The starting design is a 72-residue helical minibinder that rests its first and third helices against the PUA domain of ribosomal RNA large subunit methyltransferase I from Pseudoalteromonas translucida.

Target sequence: TSAVYLQAGRDKSLKRKHPWLFSKAIKKIKGKPGLGDTVTIHDSEGKFLATAAYSPHSQIRARVWSFDEKEVIDQHFF

Starting design: SKSKVIEEAISVVKNDLGIDTSGKMRRLILKELSKNYDEAMKEGASDELDVLEMVMEKFSKPEDYFKKLQNQ

A model of the two together, with the target as the first chain:
């Protein structure tokens, strides 16, 4: 599963449980996720924040479908 | 700046949310985005991305909201 790492201080919106991650908040992307691929989103220290659907050409680069790390393990629905 | 943030926000509404931003609808969306910008600044937003995030958070289910505007 590809991973997205946020710039320092850019986890505020996700901490408020808002489901959209903007491209400008991203520091680094591990892997080459395509449209609709599942990614994990991590803060600048590497701590899990969310699991989301990726959109490589959208300003809303990822749309969160789970804030529960446990659901990443149960990815048989994706 | 306010105009830069609003322009980016309306681009998100059009391109990422797929909502019509022309004609009457554009005027209504701009009014709402301007209102949300003012509220975000009062709440202590620190930079343009922070403001954009706060502006858009009020529309976490924006499709329903903008449908109401279209029907007015």
């Amino acid at each position: 599963t590809s991973a997205v790492y946020l710039q320092a201080g850019r986890d505020k919106s996700l901490k408020r449980k808002h489901p959209w991650l903007f491209s400008k908040a991203i520091k680094k992307i591990k892997g080459k996720p395509g449209l609709g691929d599942t990614v994990t989103i991590h803060d600048s220290e590497g701590k899990f924040l969310a699991t989301a659907a990726y959109s490589p050409h959208s300003q809303i680069r990822a749309r969160v479908w789970s804030f529960d790390e446990k659901e990443v393990i149960d990815q048989h629905f994706f | 700046s306010k105009s830069k943030v609003i322009e980016e926000a309306i681009s998100v509404v059009k391109n990422d949310l797929g909502i019509d931003t022309s004609g009457k609808m554009r005027r209504l969306i701009l009014k709402e985005l301007s209102k949300n910008y003012d509220e975000a600044m009062k709440e202590g937003a620190s930079d343009e991305l922070d403001v954009l995030e706060m502006v858009m958070e009020k529309f976490s289910k924006p499709e329903d909201y903008f449908k109401k505007l279209q029907n007015q």

Binder Val12, Leu17, Leu52 and Met56 cover target Trp20 and Phe22, while binder Asp16 hydrogen-bonds to the target loop from Ser58 to Ile60. Binder Glu8, Asp47 and Glu57 form salt bridges with target Lys24, Arg10 and Arg16, respectively. All structures and outcomes here come from computation, not experiment. Each trial modifies the parent, the best design so far.

## Trial 1

L17A/L49Y/E53Q replaces Leu17, which touches target Trp20; Leu49, which touches target Arg10, Lys24 and Ala25; and Glu53, which touches target Ser13 and Phe22. Predicted binding is worse than the parent's. No reliable pose emerges, so lost cover on Trp20 and crowding by the tyrosine are only possibilities.

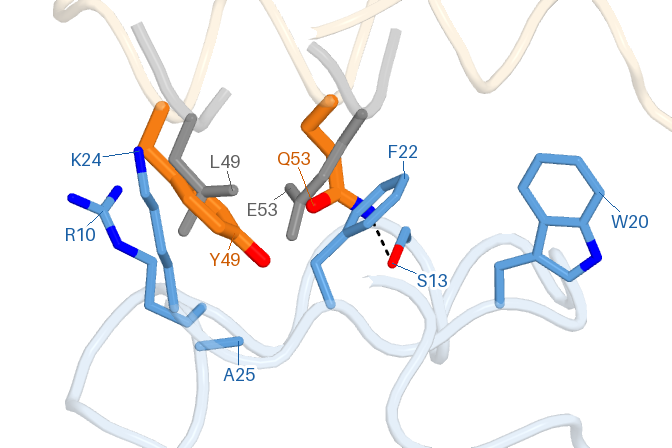
L49Y/E53Q, with old side chains gray, new ones orange, and target residues including Arg10, Phe22 and Lys24 blue. Here and below, any dashes link polar atoms that lie close in one sampled model; some don't hold up in repeat predictions, and the text doesn't count them.

## Trial 2

V12I/L49N/D50E changes Leu49 along with Val12, which lies against target Phe22, Gln59 and Ile60, and Asp50, which grazes target Arg10 and Lys12. The modelled variant probably associates less readily than the parent and is set aside. Ile12 keeps the valine's partners and Glu50 pairs with target Lys12, but Asn49 reaches only target Lys24, and binder Asp16 loses its hydrogen bonds to the target loop's backbone. These losses may outweigh the gains.

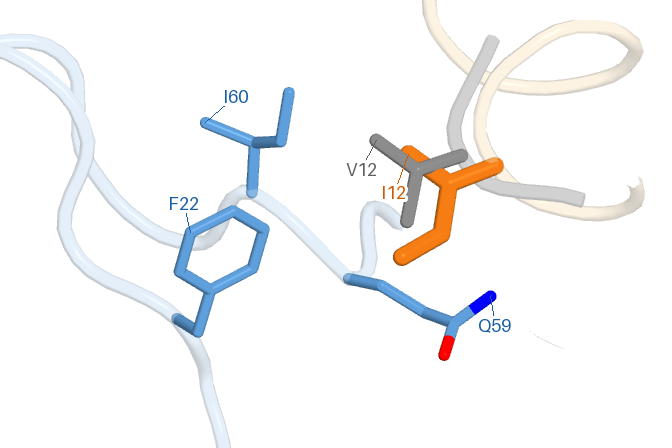
V12I beside target Phe22, Gln59 and Ile60.

## Trial 3

V12M/L17I/D47P alters Val12 by target Phe22, Leu17 on target Trp20, and Asp47, the loop residue paired with target Arg10. In terms of predicted binding, this is a step backward. The binder cannot be placed with confidence. Proline cannot keep the salt bridge, though either other replacement could also be responsible.

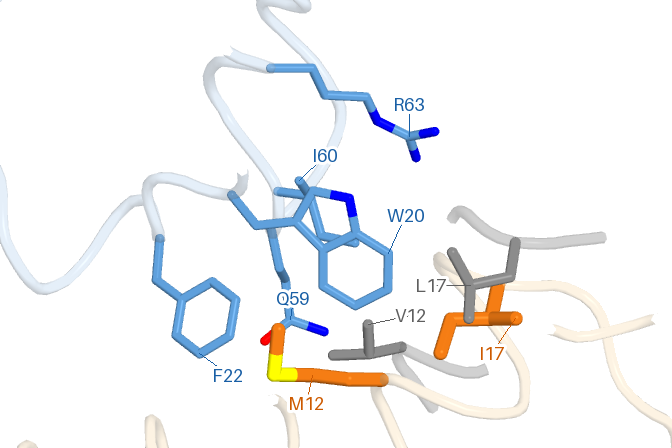
V12M/L17I near target Trp20, Phe22 and Ile60.

## Trial 4

K14R/L30K/P62I changes one residue in each helix, none in steady contact with the target. The variant is predicted to perform far better and becomes the parent. The new side chains also make no lasting contact, and binder Asp16 loses its hydrogen bond to target Ser58, so the contacts do not explain the gain. Removing a proline may steady helix 3, but that replacement is not tested alone.

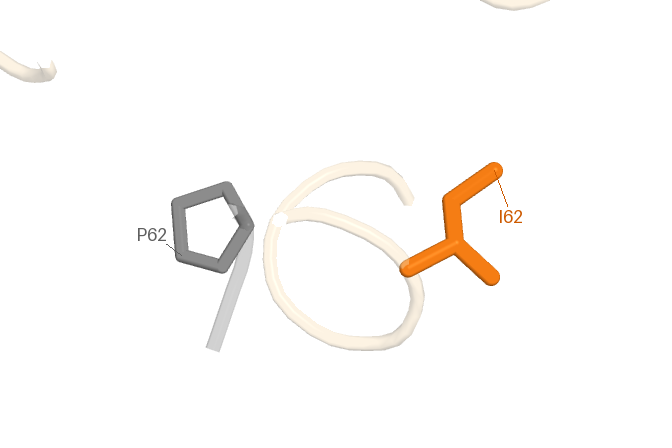
P62I, with the old binder laid onto the new pose and no target residue near enough to draw.

## Trial 5

L17I/E53N/M56I acts at the target's aromatic patch: binder Leu17 touches Trp20, Glu53 touches Phe22 and nearby Ser13, and Met56 spans both rings. Computed binding is far worse than the parent's. Ile17 loses target Trp20 and Ile56 loses target Phe22, although Asn53 adds hydrogen bonds to target Ser13 and the Trp20 backbone. Isoleucine branches close to the backbone and probably cannot cover the rings as leucine and methionine do.

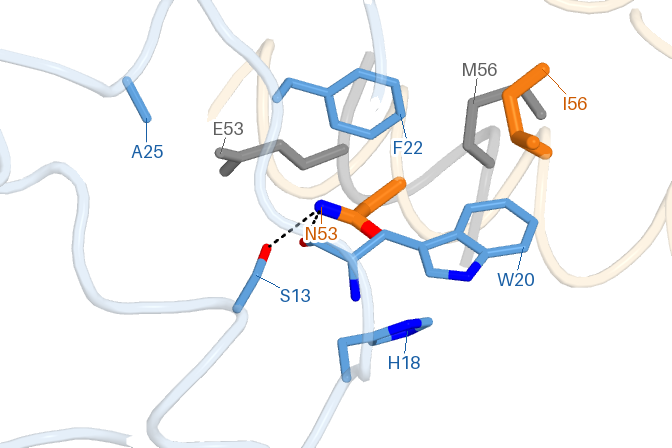
E53N/M56I with target Ser13, His18, Trp20 and Phe22.

## Trial 6

V12Q/D50E/S60L replaces Val12, beside target Phe22 and Ile60; Asp50, now paired with target Lys12; and Ser60, which rests on target Trp20. The variant is expected to associate far less readily than the parent. There is no dependable pose to inspect, but burying a polar glutamine in the valine's nonpolar site is a plausible cost.

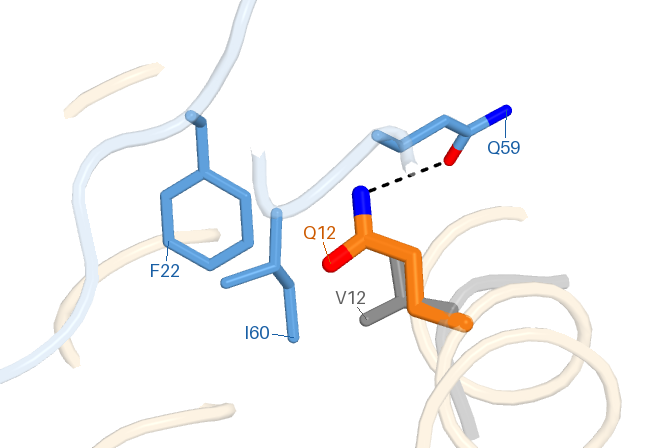
V12Q beside target Phe22, Gln59 and Ile60.

## Trial 7

E48D/M54K/E63I lies within helix 3, where Glu48 has no steady partner, Met54 grazes target Arg16 and Glu63 brushes target Trp20. For predicted binding, this is a slight improvement, and the variant becomes the parent. Ile63 settles against Trp20, while Lys54 puts a positive charge against Arg16 and binder Asp50 loses its salt bridge to target Lys12. The added nonpolar contact may narrowly outweigh these electrostatic costs.

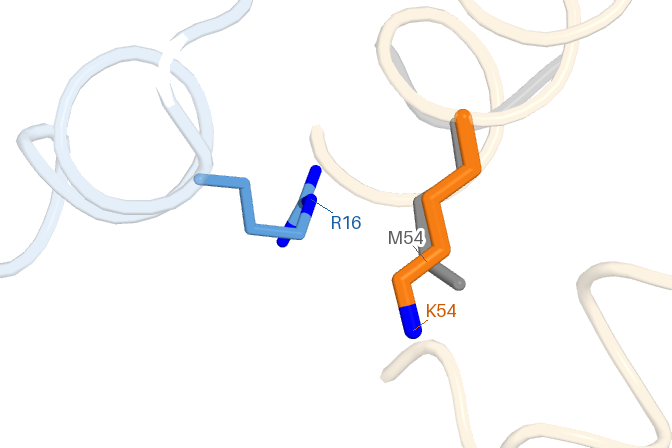
M54K next to target Arg16.

## Trial 8

V12I/L49F/I63A enlarges Val12, by target Phe22, and Leu49, by target Arg10, Lys24 and Ala25, while trimming Ile63 on target Trp20. The variant is predicted to perform worse than the parent. Ile12 keeps the same partners and Phe49 adds target Phe22, but binder Leu52 loses that ring and Ala63 falls short of Trp20. Both the displaced leucine and the reduced cover on the tryptophan may contribute.

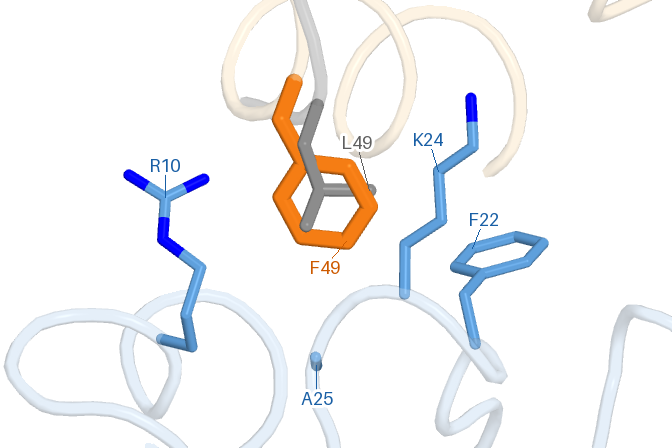
L49F among target Arg10, Phe22, Lys24 and Ala25.

## Trial 9

K30E/K54M/I63A reverses the charge of Lys30, which has no steady partner, restores methionine beside target Arg16, and shortens Ile63 on target Trp20. Modelled binding is worse than the parent's. Met54 lies against Arg16 without repulsion and new salt bridges form elsewhere, yet Ala63 again misses Trp20. That recurring loss is a likely cause, though K30E cannot be excluded.

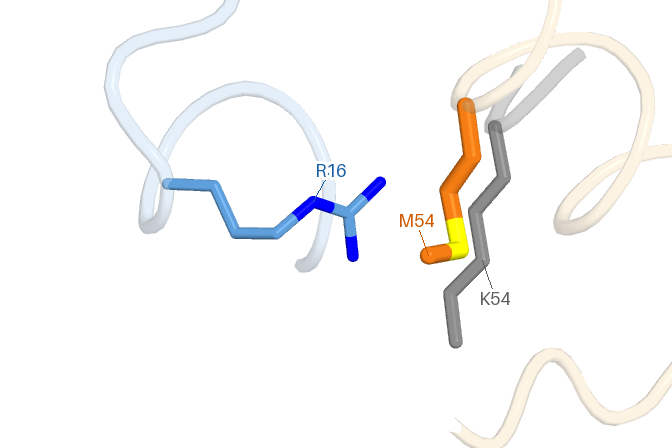
K54M next to target Arg16.

## Trial 10

L52W/E57N/S60F replaces Leu52 on target Phe22, Ser60 on target Trp20, and Glu57, which pairs with target Arg16 and touches His18. The variant is predicted to associate far less readily than the parent. Trp52 and Phe60 keep contact with the rings, but Asn57 trades the salt bridge for a hydrogen bond to target Ser13. Binder Val12 and Asp47 also lose target Phe22 and Arg10, respectively, suggesting that the added bulk disturbs the fit.

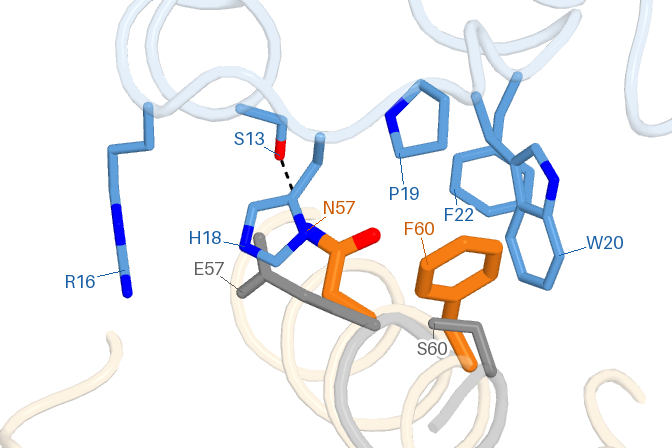
E57N/S60F with target Ser13, Arg16, His18, Pro19 and Trp20.

## Trial 11

S3A/K54M/D64P removes the positive charge beside target Arg16 and changes Ser3 and Asp64, neither of which engages the target. Computed binding shows neither a gain nor a loss, so the parent stays. Met54 only brushes Arg16, and Ala3 and Pro64 find no partner. The like charge at binder position 54 seems to cost little.

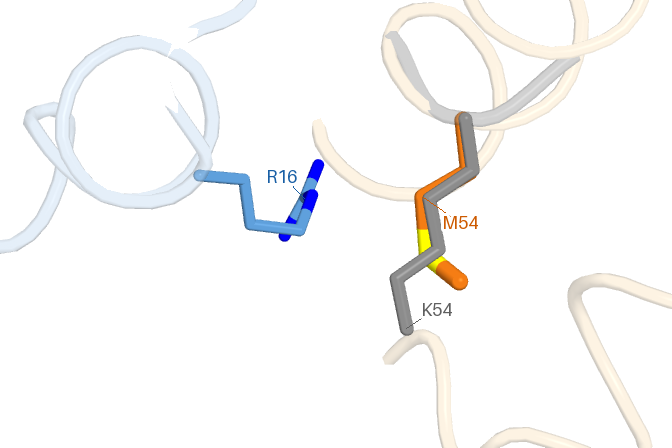
K54M and target Arg16.

## Trial 12

L49V/S60F/I63K changes Leu49, against target Arg10, Lys24 and Ala25, and Ser60 and Ile63, both on target Trp20. The variant is expected to perform far worse than the parent. The binder shifts: Val49 meets target Lys24 and Gln59, Phe60 spreads over target His18, Pro19 and Trp20, and Lys63 has no steady partner. Binder Glu8 loses its salt bridge. Less bulk early in helix 3 and more further along may tilt the binder.

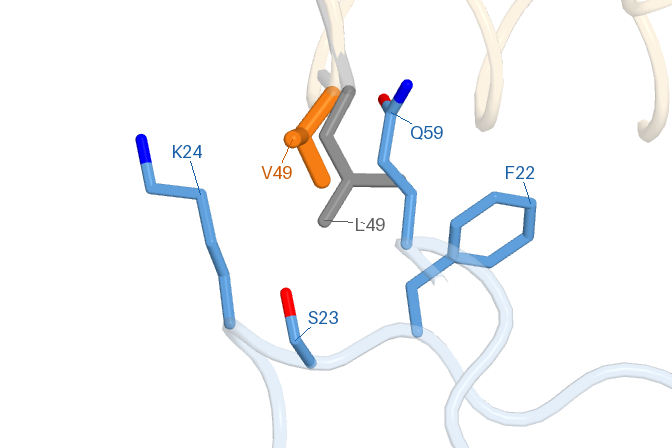
L49V near target Phe22, Lys24 and Gln59, with the old binder laid onto the new pose.

## Trial 13

V5I/N36L/L49D changes the noncontacting Val5 and Asn36 and puts an acid in place of Leu49, by target Arg10, Lys24 and Ala25. Predicted binding is far worse than the parent's. Asp49 forms a salt bridge with Lys24 but leaves Arg10 and Ala25, and binder Asp47 and Leu52 lose their partners. Despite its positive charges, this site appears to prefer a nonpolar side chain, which can lie along the carbon stems of arginine and lysine.

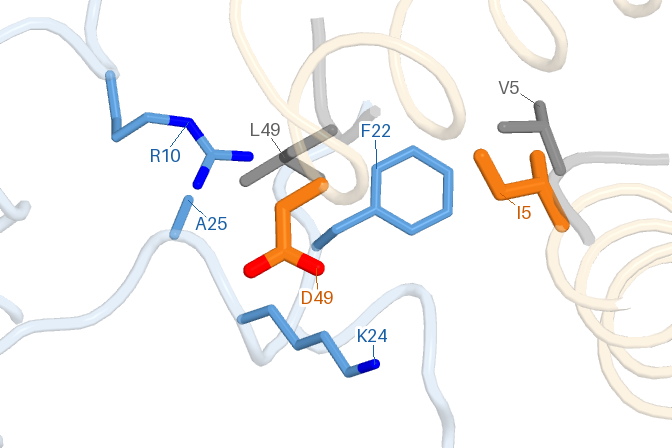
L49D/V5I with target Arg10, Phe22, Lys24 and Ala25.

## Trial 14

M41I/D50E/D64P changes Met41 and Asp64, which have no steady partners, and Asp50, which grazes target Arg10. The variant is predicted to associate slightly more readily and becomes the parent. Glu50 only skims target Arg10 and Lys12, Ile41 and Pro64 make no lasting contact, and binder Glu53 leaves target Ser13. The contacts offer no clear explanation.

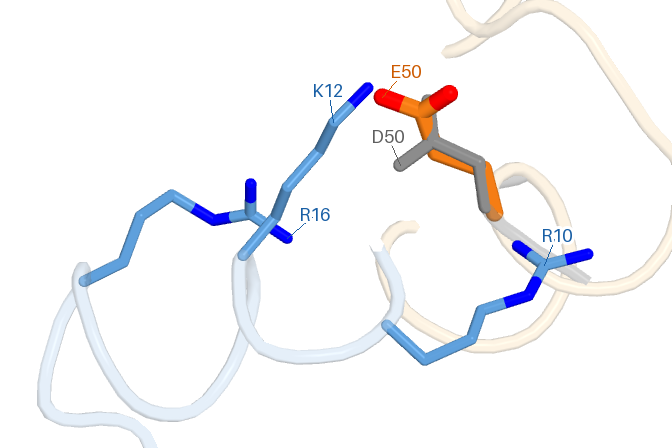
D50E near target Arg10, Lys12 and Arg16.

## What the target wants

The best design carries K14R/L30K/P62I, E48D/M54K/E63I and M41I/D50E/D64P. It has a confidently modelled interface and is predicted to bind far better than the start.

Final design: SKSKVIEEAISVVRNDLGIDTSGKMRRLIKKELSKNYDEAIKEGASDDLEVLEKVMEKFSKIIPYFKKLQNQ

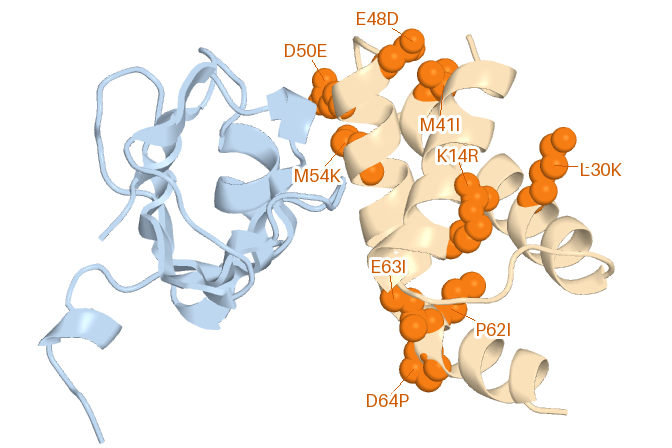
The final complex, with the target pale blue, the binder pale orange and side chains that differ from the start as orange spheres.

Because replacements come in groups, preferences at single positions are inferences. The predictions favor aliphatic cover over target Trp20 and Phe22, supplied by binder Val12, Leu17, Leu52, Met56 and Ile63, with Glu53 and a small Ser60 alongside. They favor leucine at binder position 49, where every variant with an aromatic, smaller, polar or acidic substitute appears to fare worse.

Around this core, they favor binder Ser11 and Asp16 for hydrogen bonds to the target's Gln59 loop, and acids at binder positions 8, 47 and 57 facing target Lys24, Arg10 and Arg16. Positions away from the interface also deserve attention, since changes there bring a large predicted gain. The predictions argue against bulky residues at binder positions 52 and 60, a polar residue at 12, a short or charged one at 63, and giving up nonpolar packing for an extra hydrogen bond or salt bridge.